# Residue replacements in a minibinder against an OB-fold protein

The target was the OB-fold nucleic acid binding domain-containing protein from Chthonomonas sp.

Target sequence: ELPDKQEVLIGGIVTSVKLFTSKKSGEPMAFFILEDMTGNVSCTIFPTAFAAQRQNLEKDRVVLVRGRTSHRERVRDDDEDDTPIVEILAEEISPLTESMVSAARKASRIVVRLDPTRPETLRFVRDTIEQHRGNGNACPVYLRINRRDKAYEVRTELFAEYTDDFRQAVEHFLGRQAVWVE

Starting binder sequence: MRVRGEFVFPPDGYDILFILDEEDEIALVWYPDVGLYEASLEEFREFLREVEGLSPEVVARKYKRFVEEVKRRQ

In silico complex, binder last:
Amino acid sequence: ELPDKQEVLIGGIVTSVKLFTSKKSGEPMAFFILEDMTGNVSCTIFPTAFAAQRQNLEKDRVVLVRGRTSHRERVRDDDEDDTPIVEILAEEISPLTESMVSAARKASRIVVRLDPTRPETLRFVRDTIEQHRGNGNACPVYLRINRRDKAYEVRTELFAEYTDDFRQAVEHFLGRQAVWVE
Amino acid sequence: MRVRGEFVFPPDGYDILFILDEEDEIALVWYPDVGLYEASLEEFREFLREVEGLSPEVVARKYKRFVEEVKRRQ
């Protein structure tokens, strides 16, 4: 749960856009829903920001939204918690490119430790990664090789979804603790 | 870690791995089913110059032979 008035940067798909006319200024503004794999959040963009960011606010577009959190009290009190409704007051909307998606996911990566004395393991790892590519939850895969007194780490150009099936497949072939997420 | 590695999956399915360690002036070179071996950095850079501009298939075949030759010397 996010604190009130905290600056945030959130990515997702625009699933609903409702246009309003600001009563104060008579200028257009919008509400929209931003959805990712974990849920959705309501966003409001006021007239000045909307005028500047309107070209990036389209239904079904993948965007990165910069804004601030705003807590609102729920009016219903018969079947809901007292937990405030959290919405985002959007200030900037940017298209989300593959490069930016990769950067956002670099905080989570899969590491596979290879044993260089087993020459067949390189092909096994490639094949296993390809069998577990996933979709939206894929992480970049790194290889780690210990040789003499050094540890080498190589970023592959491959991505995989870290599931129990993936972990078990890799560990079955390479041994316990041969793969993990950092 | 101040080493540079490359893991290559060209469209033709060749699984090439090499790591340049400029600190120790070596290249670790791995071709599937041949293994990982150590070459001097200079000789691997010479290899890279020889294959510049060649198709991935030709590069992969030459890389396999390079790794096999390095293996033979060890």

All structures and all effects on binding were predicted by computation, and none was measured.

## 1. Leucine 28 to methionine

Changing binder leucine 28 to methionine gave a predicted loss, so the starting design remained the reference. From the third strand, either side chain lay against target Arg147 and Tyr152. The contacts did not explain the loss, although flexible methionine may cost more to immobilize than branched leucine.

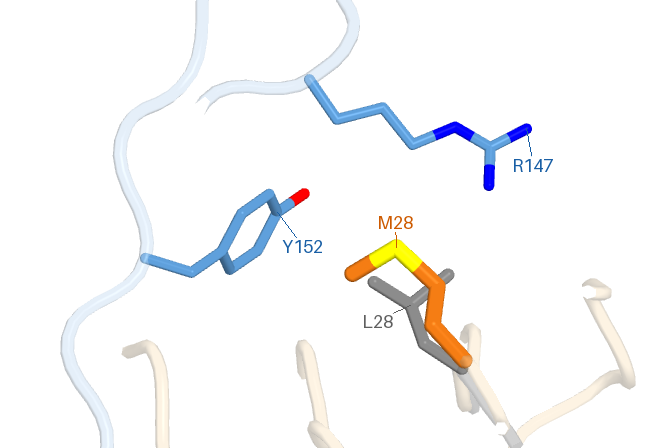
Leucine 28 to methionine is shown near target Arg147 and Tyr152, with the old binder laid onto the new pose, the old side chain gray, the new one orange and target residues blue. In every panel, a dashed line is a polar contact in that particular model; the discussion ignores those that don't recur across predictions.

## 2. Positions 1, 15 and 28

Methionine 1 to tryptophan, aspartate 15 to glutamine and leucine 28 to phenylalanine were together computed to be highly unfavorable. In the reference, binder Met1 rested on target Ala151, Tyr152 and Glu153, while binder Asp15 formed salt bridges with target Arg123 and Arg126. The mutant could not be placed reliably on the target, so the effects of added aromatic bulk and lost charge could not be separated.

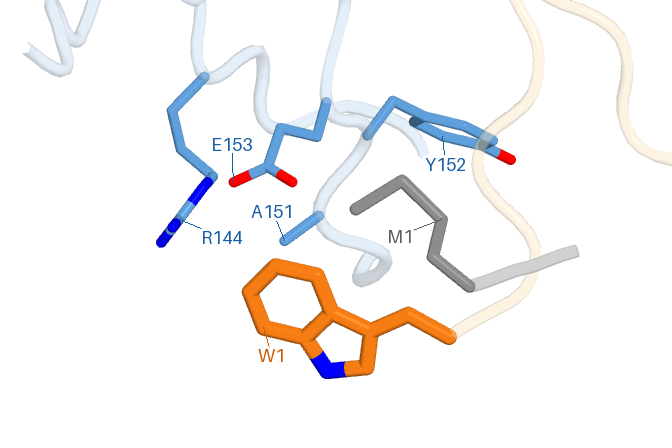
Methionine 1 to tryptophan is shown with target Arg144, Ala151, Tyr152 and Glu153.

## 3. Positions 14, 15 and 16

The mutant combining tyrosine 14 to arginine, aspartate 15 to proline and isoleucine 16 to leucine was predicted to bind more tightly and became the reference. Binder loop position 15 gave up its salt bridges, and the proline ring lay against target Leu122 and Arg126. Binder Leu16 only grazed target Leu122, and position 14 had no persistent contact before or after. Elsewhere, binder Phe7 reached target Leu158 and binder Trp30 reached target Thr121. Nonpolar packing and a stiffer loop may have outweighed the lost ion pairs, but no replacement was tested alone.

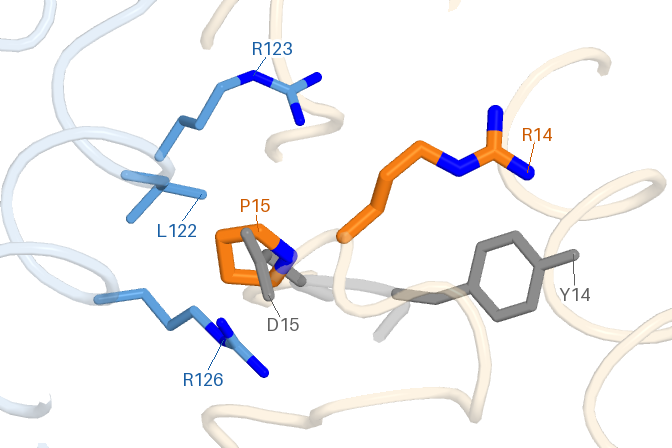
Aspartate 15 to proline and tyrosine 14 to arginine are shown with target Leu122, Arg123 and Arg126.

## 4. Positions 37 and 61

Tyrosine 37 to glutamine with arginine 61 to glutamate was favored by the calculation, and both were carried forward. Neither binder position, in the fourth strand and second helix respectively, made lasting contact with the target before or after. The contacts therefore offered no explanation, though a more negative binder might suit this arginine-rich site.

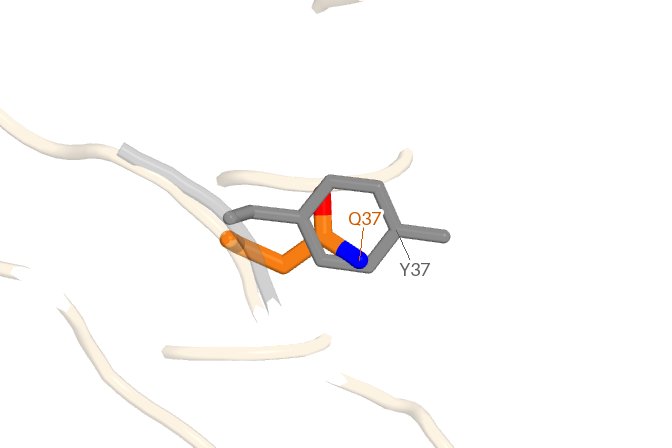
Tyrosine 37 to glutamine is shown, with no target residue near enough to draw.

## 5. Positions 16 and 35

With leucine 16 to isoleucine and glycine 35 to phenylalanine, the mutant was expected to be a much weaker binder. In the reference, binder Leu16 brushed target Leu122, and binder Gly35, in the fourth strand, brushed target Pro119. No dependable complex was obtained for the mutant. A phenyl ring may have crowded the target loop around Pro119, but that replacement was not isolated.

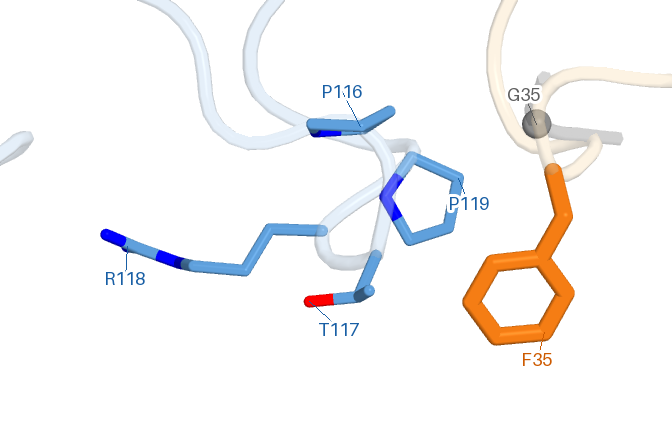
Glycine 35 to phenylalanine is shown with target Pro116, Thr117, Arg118 and Pro119.

## 6. Positions 9, 14 and 15

Phenylalanine 9 to leucine, arginine 14 to tyrosine and proline 15 to aspartate together produced a predicted loss. Binder loop position 9 kept its contact with target Arg126 and added target Leu158. Binder Asp15 recovered its salt bridges to target Arg123 and Arg126 but lacked the proline's contact with target Leu122. The result was consistent with packing mattering more than charge at position 15, without proving it.

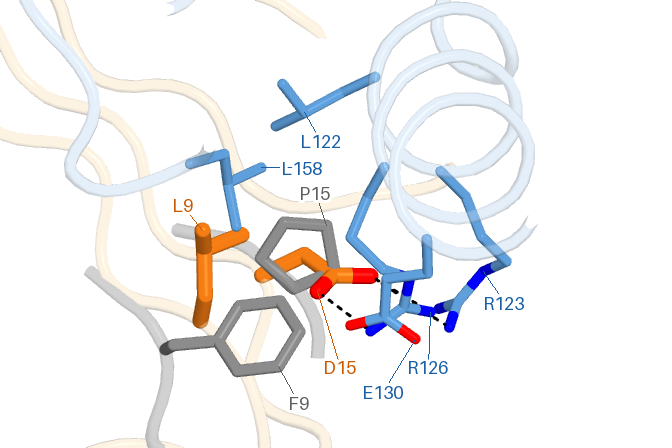
Proline 15 to aspartate and phenylalanine 9 to leucine are shown with target Leu122, Arg123, Arg126 and Leu158.

## 7. Positions 9 and 38

The calculation disfavored phenylalanine 9 to methionine combined with glutamate 38 to tryptophan. Binder Met9 touched target Arg126, as phenylalanine had. In the fourth strand, binder Trp38 still lay against target Arg147 but could not reproduce the glutamate's salt bridges to target Arg147 and Arg148. Lost charge pairing was a plausible cause, although methionine may have contributed.

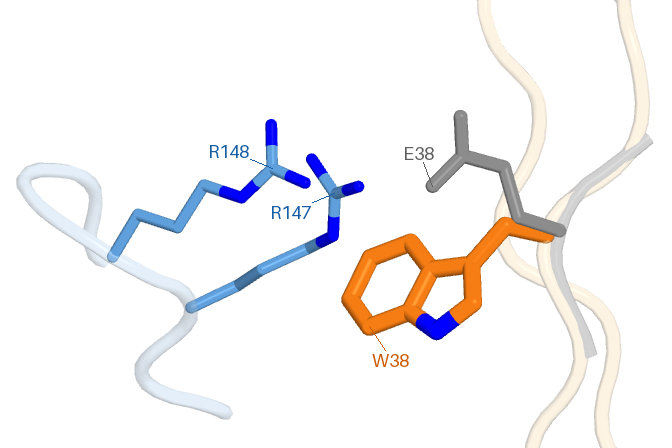
Glutamate 38 to tryptophan is shown with target Arg147 and Arg148.

## 8. Glutamate 6 to aspartate

The glutamate 6 to aspartate mutant was predicted to bind more weakly. Both residues made only marginal contact with target Val154, leaving the loss unexplained by the interface. Aspartate is generally less suited to β-structure and may have destabilized the binder's first strand.

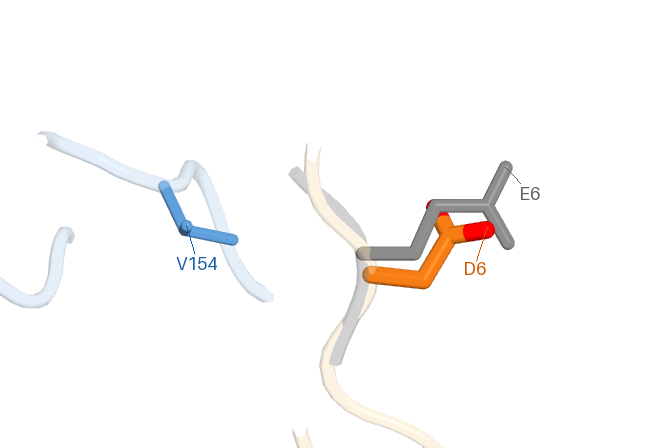
Glutamate 6 to aspartate is shown with target Val154.

## 9. Tryptophan 30 to tyrosine

Tryptophan 30 to tyrosine caused a large predicted loss. From the third strand, binder Trp30 had nestled among target Leu114, Pro116, Pro119, Thr121, Leu122 and Ile145, with a hydrogen bond to the Pro119 backbone. Tyrosine retained only Pro116 and Leu122. Binder Asp33 also lost its backbone hydrogen bond to target Pro119 and its salt bridge to target Arg123. The smaller ring apparently could neither fill the pocket nor substitute for the indole NH.

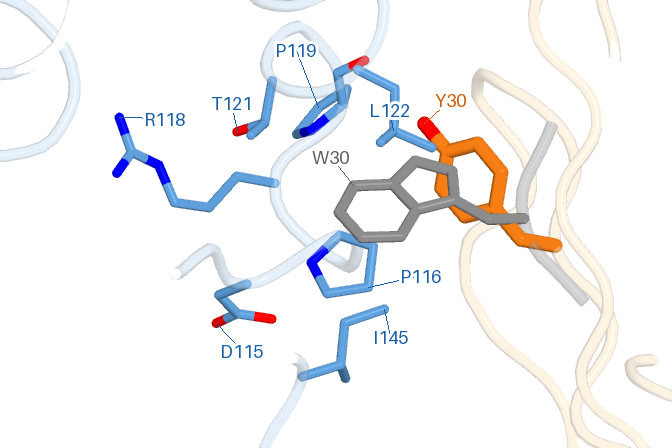
Tryptophan 30 to tyrosine is shown with target Pro116, Pro119, Thr121, Leu122 and Ile145.

## 10. Phenylalanine 9 to leucine

On its own, phenylalanine 9 to leucine was computed to be favorable, and this mutant became the reference. Both side chains rested on target Arg126, so the contacts did not reveal why leucine was preferred. The result suggested that the loss in mutant 6 came from reverting binder position 14, position 15 or both.

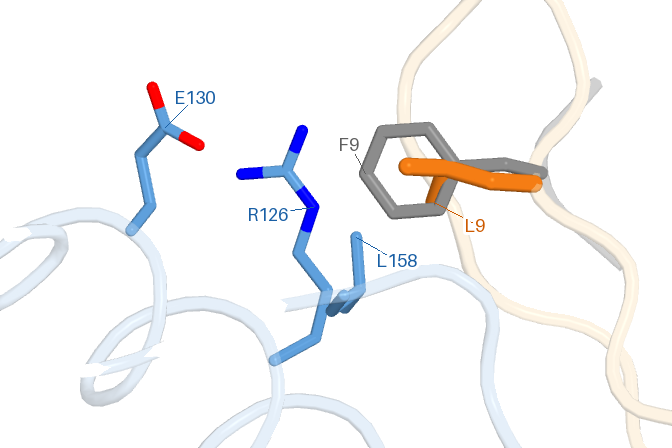
Phenylalanine 9 to leucine is shown with target Arg126, Glu130 and Leu158.

## 11. Positions 3, 6 and 7

The mutant carrying valine 3 to leucine, glutamate 6 to glutamine and phenylalanine 7 to tyrosine was predicted to bind far more weakly. Within the binder's first strand, positions 3 and 6 kept their contacts. Binder Tyr7 still met target Leu143, Thr156 and Leu158 but no longer Leu122, and a backbone hydrogen bond from binder Gly13 to target Arg126 disappeared. A hydroxyl may be poorly tolerated in this largely nonpolar patch, though the other replacements could have shared responsibility.

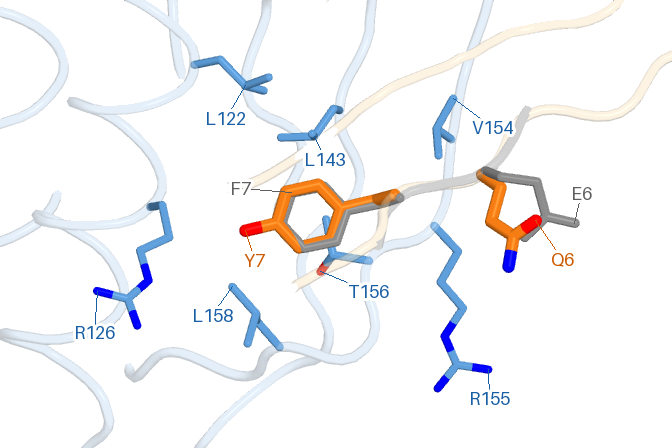
Phenylalanine 7 to tyrosine and glutamate 6 to glutamine are shown with target Leu122, Leu143, Val154, Thr156 and Leu158.

## 12. Aspartate 21 to glycine

Aspartate 21 to glycine was strongly disfavored by the calculation. In the second strand, binder Asp21 had formed a salt bridge with target Lys150 and both touched and hydrogen-bonded to target Tyr152. Glycine preserved none of this. Binder Met1 gained backbone hydrogen bonds to target Ala151 and Glu153, but binder Phe7 and Pro15 parted from target Leu143 and Leu122, respectively. The carboxylate thus appeared to help position the whole binder.

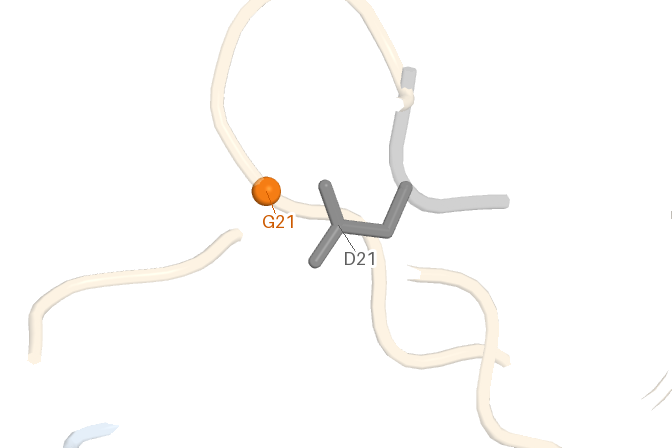
Aspartate 21 to glycine is shown with the old binder laid onto the new pose and no target residue close enough to draw.

## 13. Positions 7, 15 and 30

Phenylalanine 7 to leucine, proline 15 to glycine and tryptophan 30 to phenylalanine were expected to yield a much weaker binder. Binder Leu7 fell short of target Leu143 and Leu158, and binder Gly15 made no sustained contact. Binder Phe30 kept only target Pro119 and Leu122, without the hydrogen bond, and binder Asp33 again lost its polar interactions. The smaller side chains probably left the hydrophobic surface poorly covered, although their individual shares were unknown.

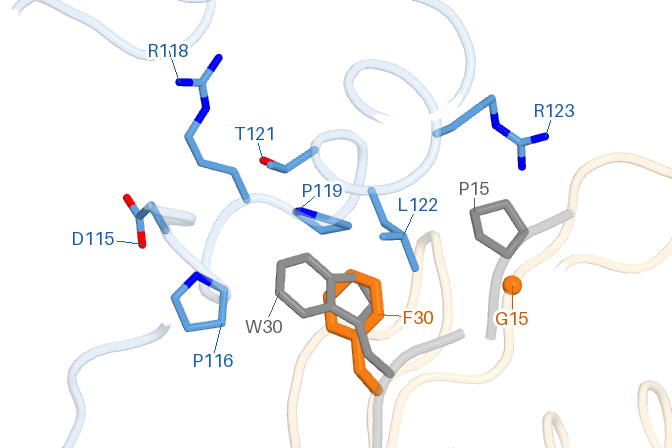
Tryptophan 30 to phenylalanine and proline 15 to glycine are shown with target Pro116, Pro119, Leu122 and Arg123.

## 14. Glycine 5 to alanine

Glycine 5 to alanine was computed to be roughly neutral and was not retained. The added methyl group in the first strand turned a glancing contact with target Val154 into direct packing, and binder Leu17 reached target Ile145. The extra contact brought no evident predicted benefit.

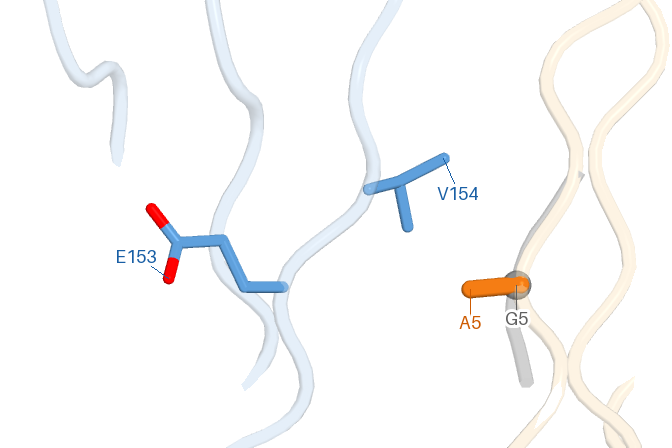
Glycine 5 to alanine is shown with target Glu153 and Val154.

## 15. Positions 19 and 33

Isoleucine 19 to glutamate with aspartate 33 to leucine gave a large predicted loss. In the reference, binder Ile19, in the second strand, covered target Tyr152 and Val154, while binder loop residue Asp33 engaged target Pro119 and Arg123. The mutant's placement was too uncertain to assign contacts. A charge facing a nonpolar surface, the removal of a salt bridge, or both could have been responsible.

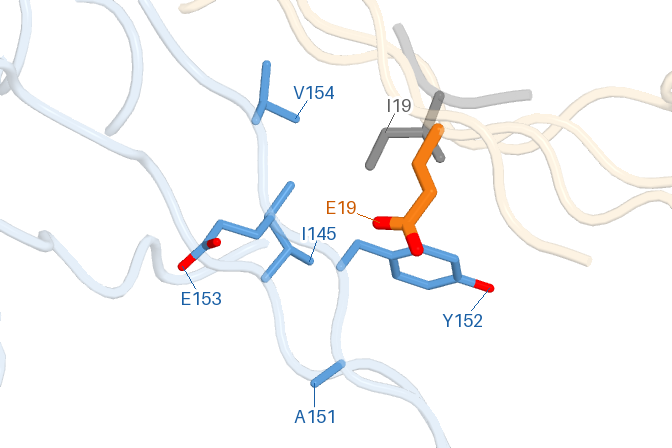
Isoleucine 19 to glutamate is shown near target Ile145, Tyr152 and Val154, with the mutant laid onto the reference pose.

## Final design and target preferences

The best design was mutant 10, which was predicted to bind far more tightly than the starting design and had a confidently modelled interface. Its retained replacements were Leu9, Arg14, Pro15, Leu16, Gln37 and Glu61.

Final binder sequence: MRVRGEFVLPPDGRPLLFILDEEDEIALVWYPDVGLQEASLEEFREFLREVEGLSPEVVAEKYKRFVEEVKRRQ

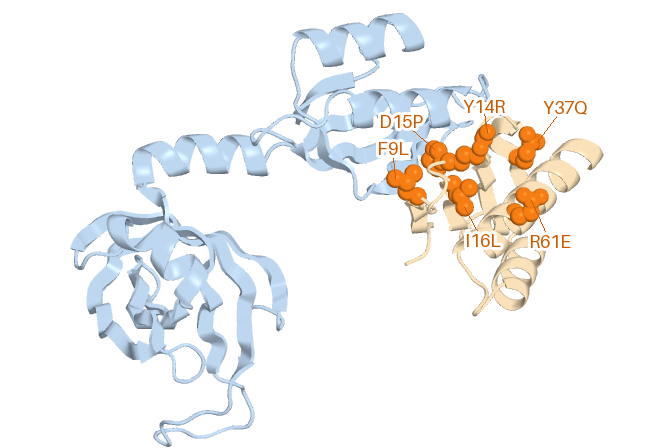
The final complex is shown with the target pale blue, the binder pale orange and side chains that differ from the start as orange spheres.

The predictions favored a hydrophobic center built around binder Trp30, whose indole filled the pocket between target Pro116, Pro119, Leu122 and Ile145 and donated a hydrogen bond. The favored designs also placed binder Phe7 against target Leu122, Leu143 and Leu158, and branched aliphatic residues at binder positions 3, 17, 19 and 28 over target Tyr152 and Val154. Beside target Arg126, the calculations preferred leucine at binder position 9 and the loop containing Arg14 and Pro15.

Around this center, the favored designs paired acidic binder residues with basic target residues: Asp21, Glu23 and Asp24 with target Lys150, Asp33 with target Arg123, and Glu38 with target Arg147 and Arg148. Of these, only Asp21 was tested alone.

The predictions argued most directly against shrinking binder Trp30 or removing the Asp21 side chain, and less strongly against Met28 or Asp6. Combined replacements also suggested avoiding bulk at binder position 35, charge at 19, tyrosine or leucine at 7, and nonpolar residues at 33 or 38.